# Substitutions in a minibinder against an ABM domain-containing protein

The target is an ABM domain-containing protein.

Target sequence: MAVKAYLEITMQIPAENRKAAAKVYSDYRKPFLETIPGAESKALLVRDEDVQVLHGFDSIEHAEDYLKSEMFTKHVFPCLKPTWTADPEVRIFSVVG

Starting binder sequence: SEEVKREMREELKRVLAVADKIAAGLGEEEAPQLYQEVYGARSESSNASEFKREAEKVLAKYARKAKEYVAAGGKPNQ

Folding the sequences together gives this model.
Amino acid sequence: MAVKAYLEITMQIPAENRKAAAKVYSDYRKPFLETIPGAESKALLVRDEDVQVLHGFDSIEHAEDYLKSEMFTKHVFPCLKPTWTADPEVRIFSVVG
Amino acid sequence: SEEVKREMREELKRVLAVADKIAAGLGEEEAPQLYQEVYGARSESSNASEFKREAEKVLAKYARKAKEYVAAGGKPNQ
Repeated sequence: MAVKAYLEITMQIPAENRKAAAKVYSDYRKPFLETIPGAESKALLVRDEDVQVLHGFDSIEHAEDYLKSEMFTKHVFPCLKPTWTADPEVRIFSVVG
Repeated sequence: SEEVKREMREELKRVLAVADKIAAGLGEEEAPQLYQEVYGARSESSNASEFKREAEKVLAKYARKAKEYVAAGGKPNQ
């Protein structure tokens, strides 16, 4: 119900790959929200330097579970990997206020 | 509605079961594309009937690609 944790996956994606990365995001957004335990929100954040997918969860445990899930490990990650130039930065935050 | 969401989840399970069999015959680089297109069809569809129709097109496309890959001597993703 309420977001209590955020998972940030930040990627170095050159301009020529931004369309492909955005497509992966849009194809998986609704399935993520509908099937991943604890999923509350998902946003694609873009700036010149990088791209971030911001995932809201009802708990840190559910954010950690998503990173181990079939959807992420076998489907999303392999689709995104050809689009980036460096390993993603993965961070999980607790919401305090 | 809850009924539509439930029907969509049930149809997705059926589609993914078929996709798993097709993916076993694809190369490593192409199997992720099959799943992306299945989930894309799910995201664009408003109900289970529409999703089934669109997913069948995706499944048929990749079933052909898997046959072509194996016929060309490719090593299936197993």

All structures and changes in binding described here are predictions rather than measurements.

## The central face of the binder's second helix

Trial 1 changes binder glutamine 36 and glycine 40 to serine. The variant is predicted to bind far more loosely than the parent (the best design so far, here the starting sequence). Gln36 lies against target Val24, Asp27, Tyr28 and Cys79, with hydrogen bonds to Asp27 and Tyr28, whereas Gly40 only grazes Asp27. The variant cannot be placed reliably on the target. Serine may be too short to replace glutamine, or may crowd the space that glycine leaves open.

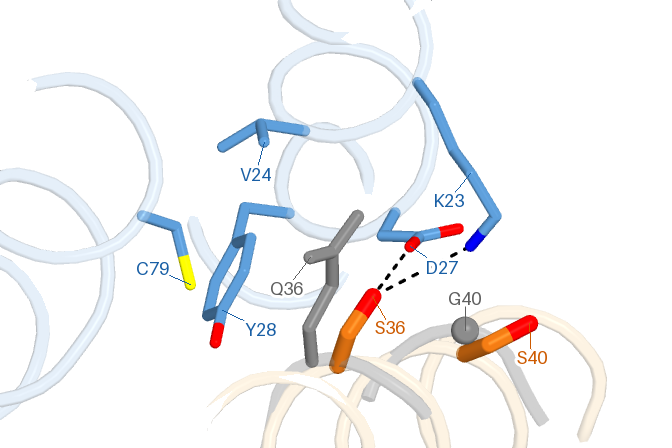
Glutamine 36 and glycine 40 to serine near target Val24, Asp27 and Tyr28, with old side chains gray, new ones orange and target residues blue. Throughout, dashed lines are the polar contacts of just the one model drawn; a bond that most other predictions lack is treated as absent in the text.

Trial 2 changes binder tyrosine 35 to serine and arginine 42 to glutamine. Predicted binding trails that of the parent. Tyr35 rests on target His75, and Arg42 forms a salt bridge with target Glu34 while sitting near the like charge of target Lys30. The new contacts are uncertain, but losing an aromatic ring and a salt bridge may outweigh any relief from repulsion.

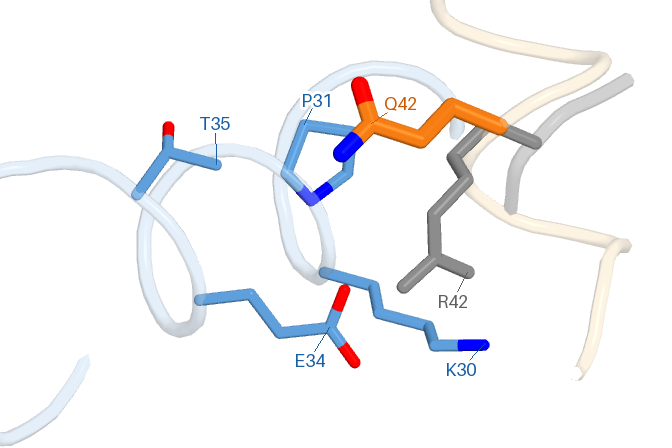
Arginine 42 to glutamine, with target Lys30, Pro31, Glu34 and Thr35.

In trial 3, changing proline 32 to tryptophan and tyrosine 35 to isoleucine is expected to make a far looser binder than the parent. Binder Pro32 and Tyr35 meet the rings of target Pro78 and His75, respectively. No dependable complex emerges for the variant; bulky tryptophan and branched isoleucine plausibly fit these surfaces less well.

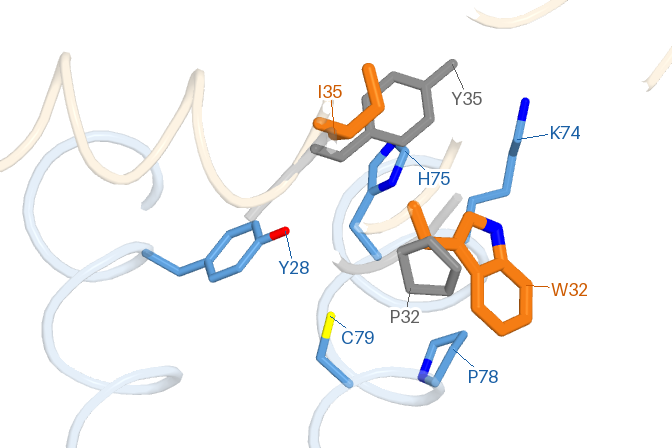
Proline 32 to tryptophan and tyrosine 35 to isoleucine, near target His75 and Pro78.

With tyrosine 39 changed to isoleucine and glycine 40 to tyrosine in trial 4, the binder is predicted to hold the target much more loosely. The parent's Tyr39 nestles among target Tyr28, Pro31, Met71 and His75, a largely nonpolar setting suited to an aromatic ring. The variant's placement is unresolved. Isoleucine probably underfills this site, while a ring at binder position 40 could crowd target Asp27.

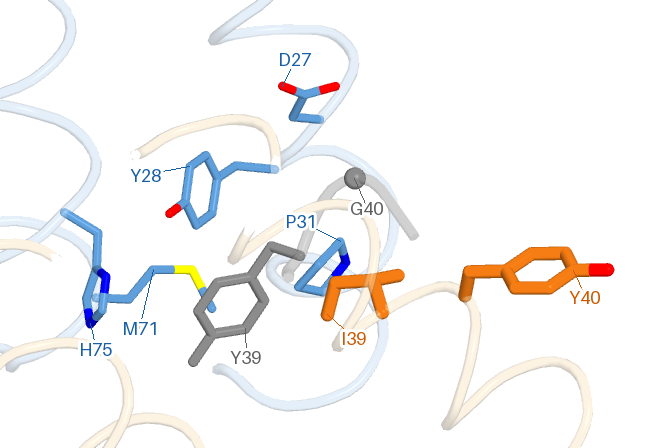
Tyrosine 39 to isoleucine and glycine 40 to tyrosine, with target Asp27, Tyr28, Pro31, Met71 and His75.

Trial 5 changes binder glutamine 36 to glutamate and tyrosine 39 to arginine. Computed binding falls far behind that of the parent, with no reliable bound arrangement. Glutamate would put a negative charge beside target Asp27, where glutamine makes a hydrogen bond. Arginine would bring a positive charge into the site around target Tyr28 and Met71. Either could be costly.

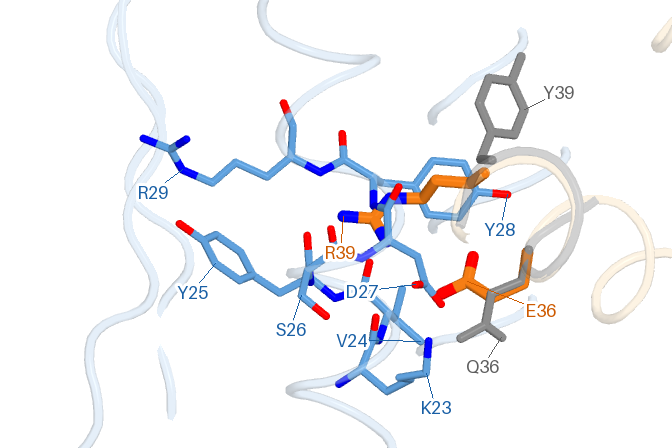
Glutamine 36 to glutamate and tyrosine 39 to arginine, laid onto the parent's pose near target Val24, Asp27 and Tyr28.

In trial 6, changing tyrosine 39 to isoleucine and arginine 42 to histidine makes a much looser binder in the prediction. The new contacts cannot be assigned. The binder again loses the ring facing target Tyr28 and Met71, and histidine, shorter than arginine and mostly neutral, is unlikely to keep the salt bridge to target Glu34. The starting design remains the parent.

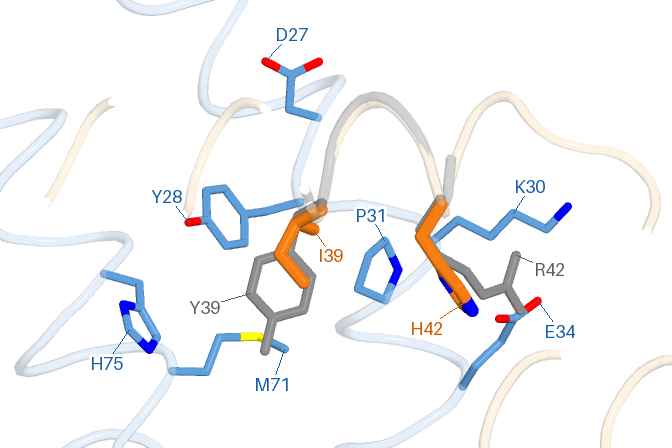
Tyrosine 39 to isoleucine and arginine 42 to histidine, overlaid on the parent's pose near target Tyr28, Lys30, Glu34 and Met71.

## The target helix from Asp27 to Glu34

Trial 7 changes binder glutamate 28 to lysine and arginine 42 to tyrosine. The variant is predicted to bind far more tightly and becomes the parent. In place of arginine's salt bridge, Tyr42 hydrogen bonds to target Glu34 and lies along Lys30, Pro31 and Glu34. A neutral ring with a polar tip may suit this patch of mixed charge because it engages the glutamate without repelling the lysine. Elsewhere, binder Arg9 gains contact with target Thr35, and binder Gln36 loses contact with target Val24. Binder position 28 has no lasting contact before or after, so Tyr42 offers the more visible explanation, but the two effects are not separated.

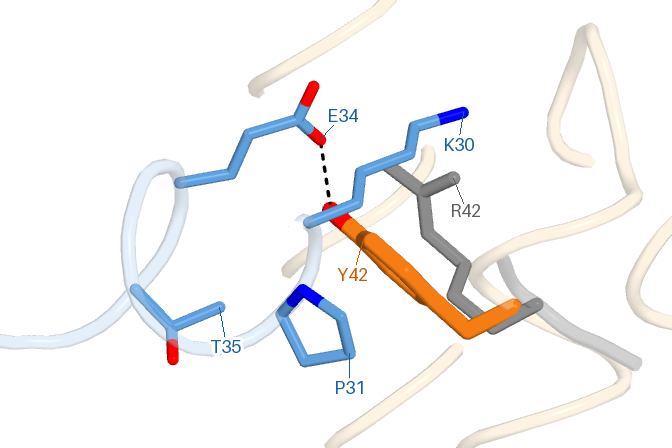
Arginine 42 to tyrosine, with target Lys30, Pro31, Glu34 and Thr35.

Trial 8 changes binder tyrosine 39 and serine 43 to isoleucine. Modelled binding lags far behind that of the new parent, and the variant's position is uncertain. Besides removing the Tyr39 ring, the pair removes the Ser43 hydroxyl, which hydrogen bonds to the backbone of target Asp27. An isoleucine side chain cannot make that bond.

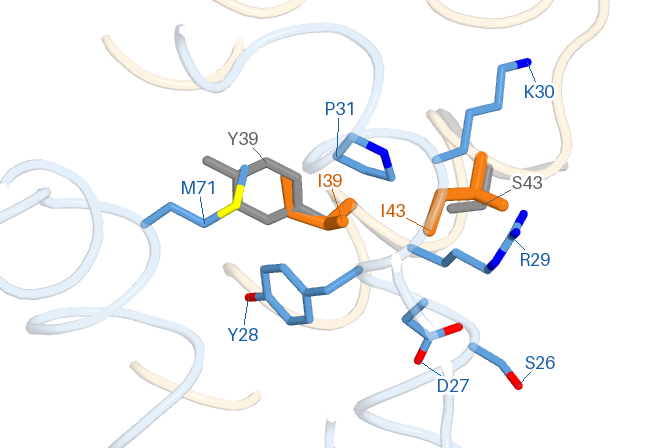
Tyrosine 39 and serine 43 to isoleucine, laid onto the parent's pose near target Asp27, Tyr28, Pro31 and Met71.

In trial 9, changing glutamine 36 to tyrosine and tyrosine 39 to methionine is expected to give a far looser binder. No trustworthy complex is obtained. Tyrosine may be too large for glutamine's place among target Asp27, Tyr28 and Cys79, and flexible methionine lacks the flat face that binder Tyr39 offers its neighbors.

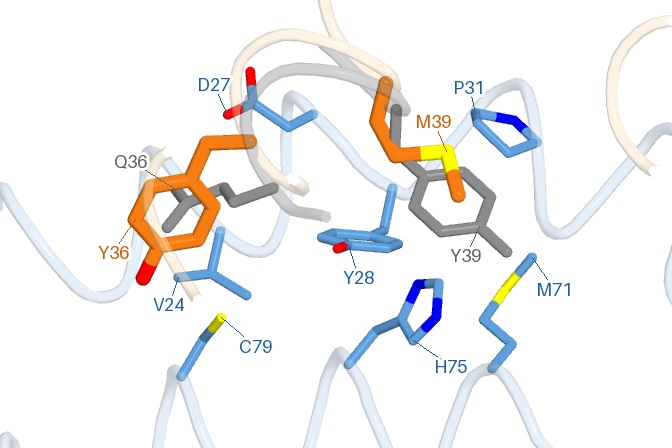
Glutamine 36 to tyrosine and tyrosine 39 to methionine, near target Asp27, Tyr28, Met71 and Cys79.

With tyrosine 39 changed to leucine and serine 43 to lysine in trial 10, the binder is predicted to attach much more weakly. Its new contacts are unresolved. Leucine keeps nonpolar character but has less reach than tyrosine. Lysine could in principle pair with target Asp27, yet may be too long for a spot where serine approaches the backbone closely.

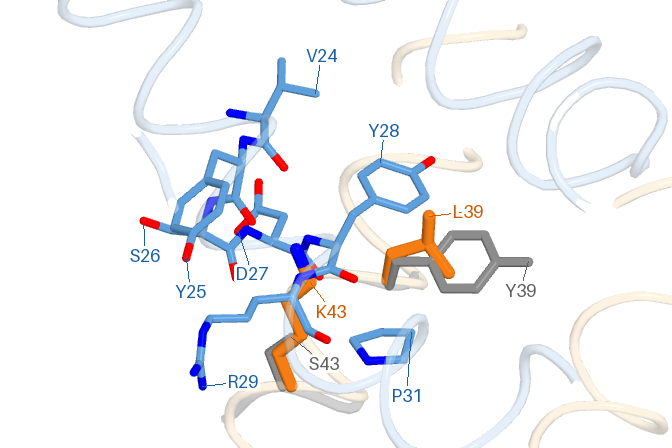
Tyrosine 39 to leucine and serine 43 to lysine, overlaid on the parent's pose near target Asp27, Tyr28 and Pro31.

## The binder's first and second helices and their connecting loop

Trial 11 changes binder lysine 5 to tyrosine and tyrosine 39 to arginine. Predicted binding falls far short of the parent's, without a dependable placement. Lys5, on the first helix, touches target Glu34, so tyrosine removes a positive charge beside an acidic residue. Arg39 would again put a charge among the rings and methionine of the target site, probably a poor match.

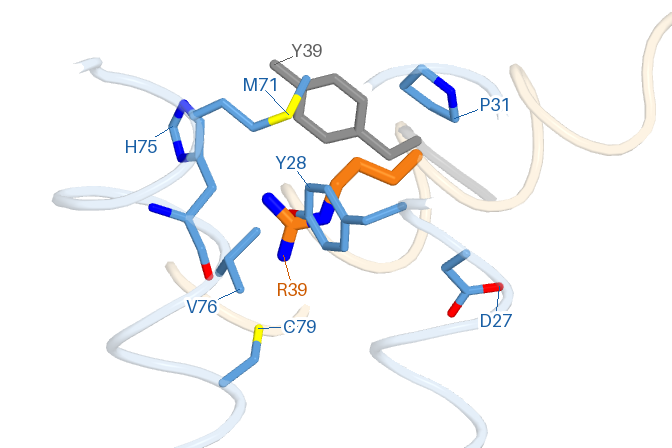
Tyrosine 39 to arginine, laid onto the parent's pose near target Tyr28, Pro31, Met71 and His75.

In trial 12, changing methionine 8 to glutamine and glutamine 36 to valine is computed to make a much looser binder. Binder Met8 only brushes target Lys30, whereas Gln36 hydrogen bonds to target Asp27 and contacts Tyr28 and Cys79. The variant cannot be positioned with confidence. Valine's short, nonpolar side chain is a plausible cause, though an effect from position 8 is not excluded.

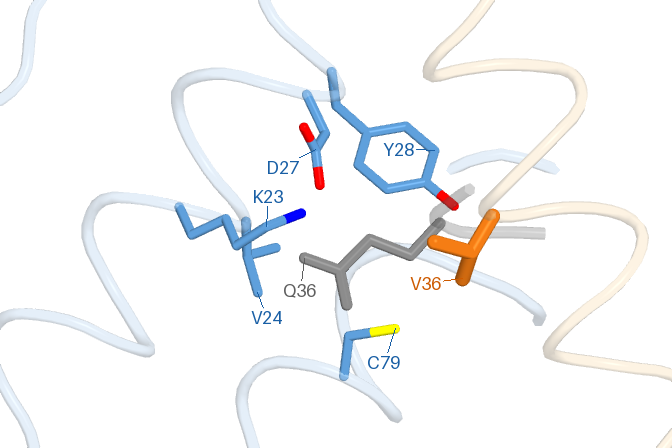
Glutamine 36 to valine, near target Val24, Asp27, Tyr28 and Cys79.

Trial 13 changes binder glycine 27 to proline and leucine 34 to phenylalanine. The variant is predicted to bind more tightly, and both substitutions pass into the parent. Neither position, in the loop and second helix respectively, touches the target consistently before or after, so their contacts do not explain the gain. Binder Gln36 does regain contact with target Val24, and binder Ser43 now also rests against target Asp27. A stiffer loop or altered internal packing may seat the helix better.

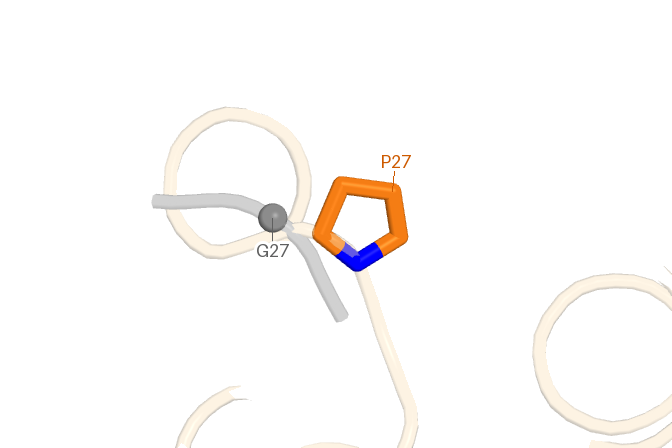
Glycine 27 to proline in the binder, with no target residue close enough to be drawn.

Trial 14 changes binder glutamine 36 to asparagine and tyrosine 39 to histidine. Modelled binding trails the parent's by a wide margin. Both new residues hydrogen bond to target Tyr28, but Asn36 keeps target Cys79 while losing Val24 and Asp27, and His39 keeps target Tyr28 and Pro31 while losing Met71 and His75. Binder Lys5, Pro32 and Ser43 also lose their packing against target Glu34, Pro78 and Asp27, respectively. Similar chemistry in a smaller side chain appears insufficient, at least when both positions shrink together.

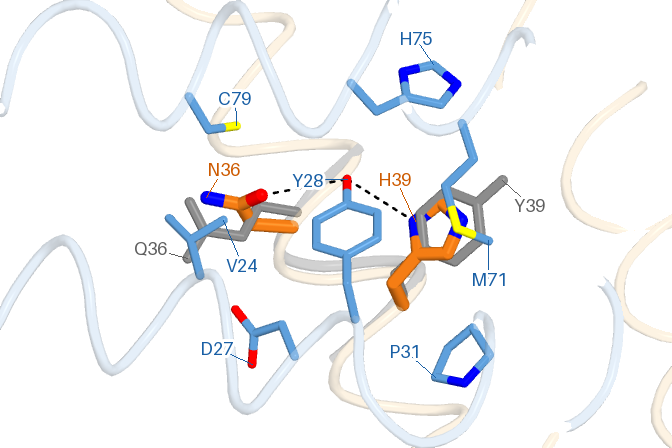
Glutamine 36 to asparagine and tyrosine 39 to histidine, near target Tyr28, Pro31, Met71, His75 and Cys79.

In trial 15, changing aspartate 20 to glutamate and serine 43 to phenylalanine is expected to make a far looser binder than the parent. Binder Asp20 has no persistent target contact, and the variant's bound arrangement is uncertain. Phenylalanine cannot reproduce serine's hydrogen bond to the backbone of target Asp27, and its bulk may push the helices apart.

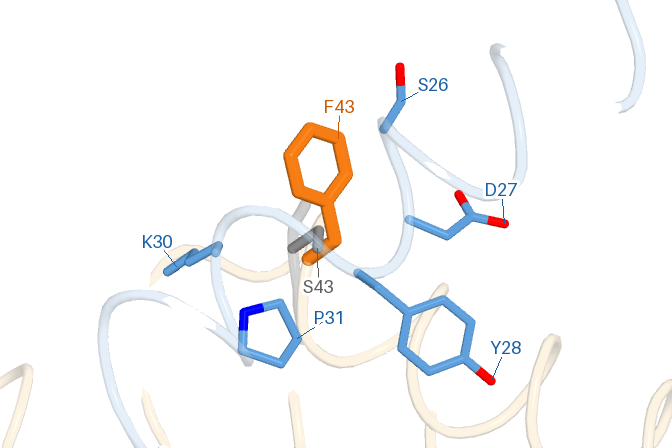
Serine 43 to phenylalanine, near target Asp27, Lys30 and Pro31.

With lysine 5 changed to arginine and glutamine 36 to lysine in trial 16, the binder is predicted to hold the target far more loosely. Arg5 keeps the contact with target Glu34. Lys36 retains glutamine's packing partners and forms a salt bridge with target Asp27, but also approaches the positive charge of target Lys23. Binder Arg9 loses a hydrogen bond to the backbone of target Glu34. That loss, the repulsion and the cost of partly burying a charge may together outweigh the salt bridge.

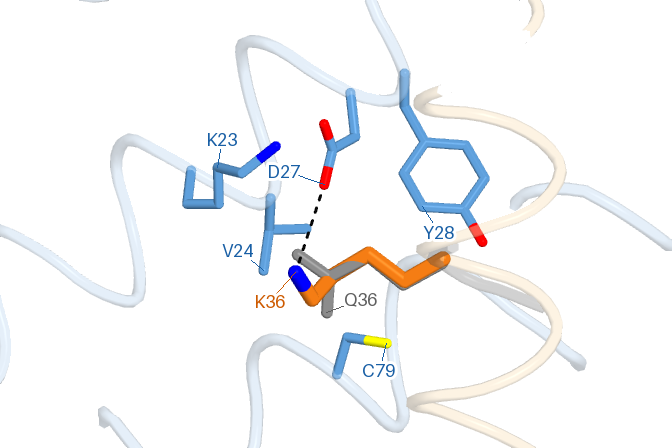
Glutamine 36 to lysine, with target Lys23, Val24, Asp27, Tyr28 and Cys79.

## The whole interface

The best design comes from trial 13 and carries glycine 27 to proline, glutamate 28 to lysine, leucine 34 to phenylalanine and arginine 42 to tyrosine. It is predicted to bind far more tightly than the starting design, and its interface is modelled with confidence.

Final binder sequence: SEEVKREMREELKRVLAVADKIAAGLPKEEAPQFYQEVYGAYSESSNASEFKREAEKVLAKYARKAKEYVAAGGKPNQ

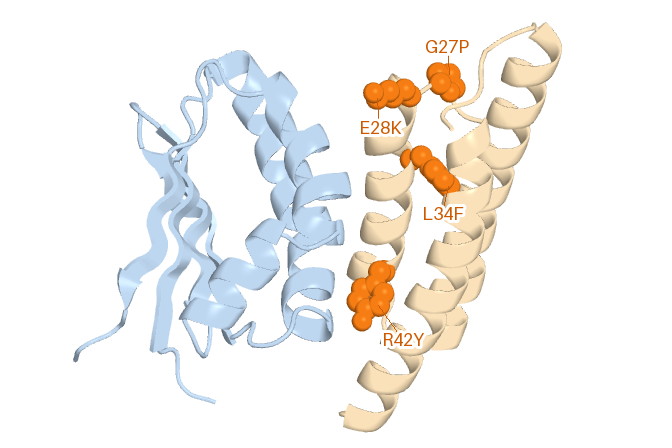
The final complex, with the target pale blue, the binder pale orange and side chains that differ from the start shown as orange spheres.

The predictions favor an interface carried by the binder's second helix, although each positional preference is an inference from paired substitutions. At its center, a neutral, polar Gln36 reaches target Val24, Asp27, Tyr28 and Cys79, and a large aromatic Tyr39 spans target Tyr28, Pro31, Met71 and His75. Position 42 appears best served by tyrosine beside target Lys30 and Glu34, and position 43 by a small hydrogen bond donor facing the backbone of target Asp27.

Around this center, the favored design keeps Pro32 and Tyr35 against target Pro78 and His75, Lys5 against target Glu34, and Arg9 against target Glu34 and Thr35. Binder Pro27, Lys28 and Phe34 may help indirectly. The predictions argue against shortening, enlarging or charging Gln36, replacing Tyr39 with an aliphatic, charged or smaller aromatic side chain, removing the ring at position 35, and adding bulk at positions 40 or 43.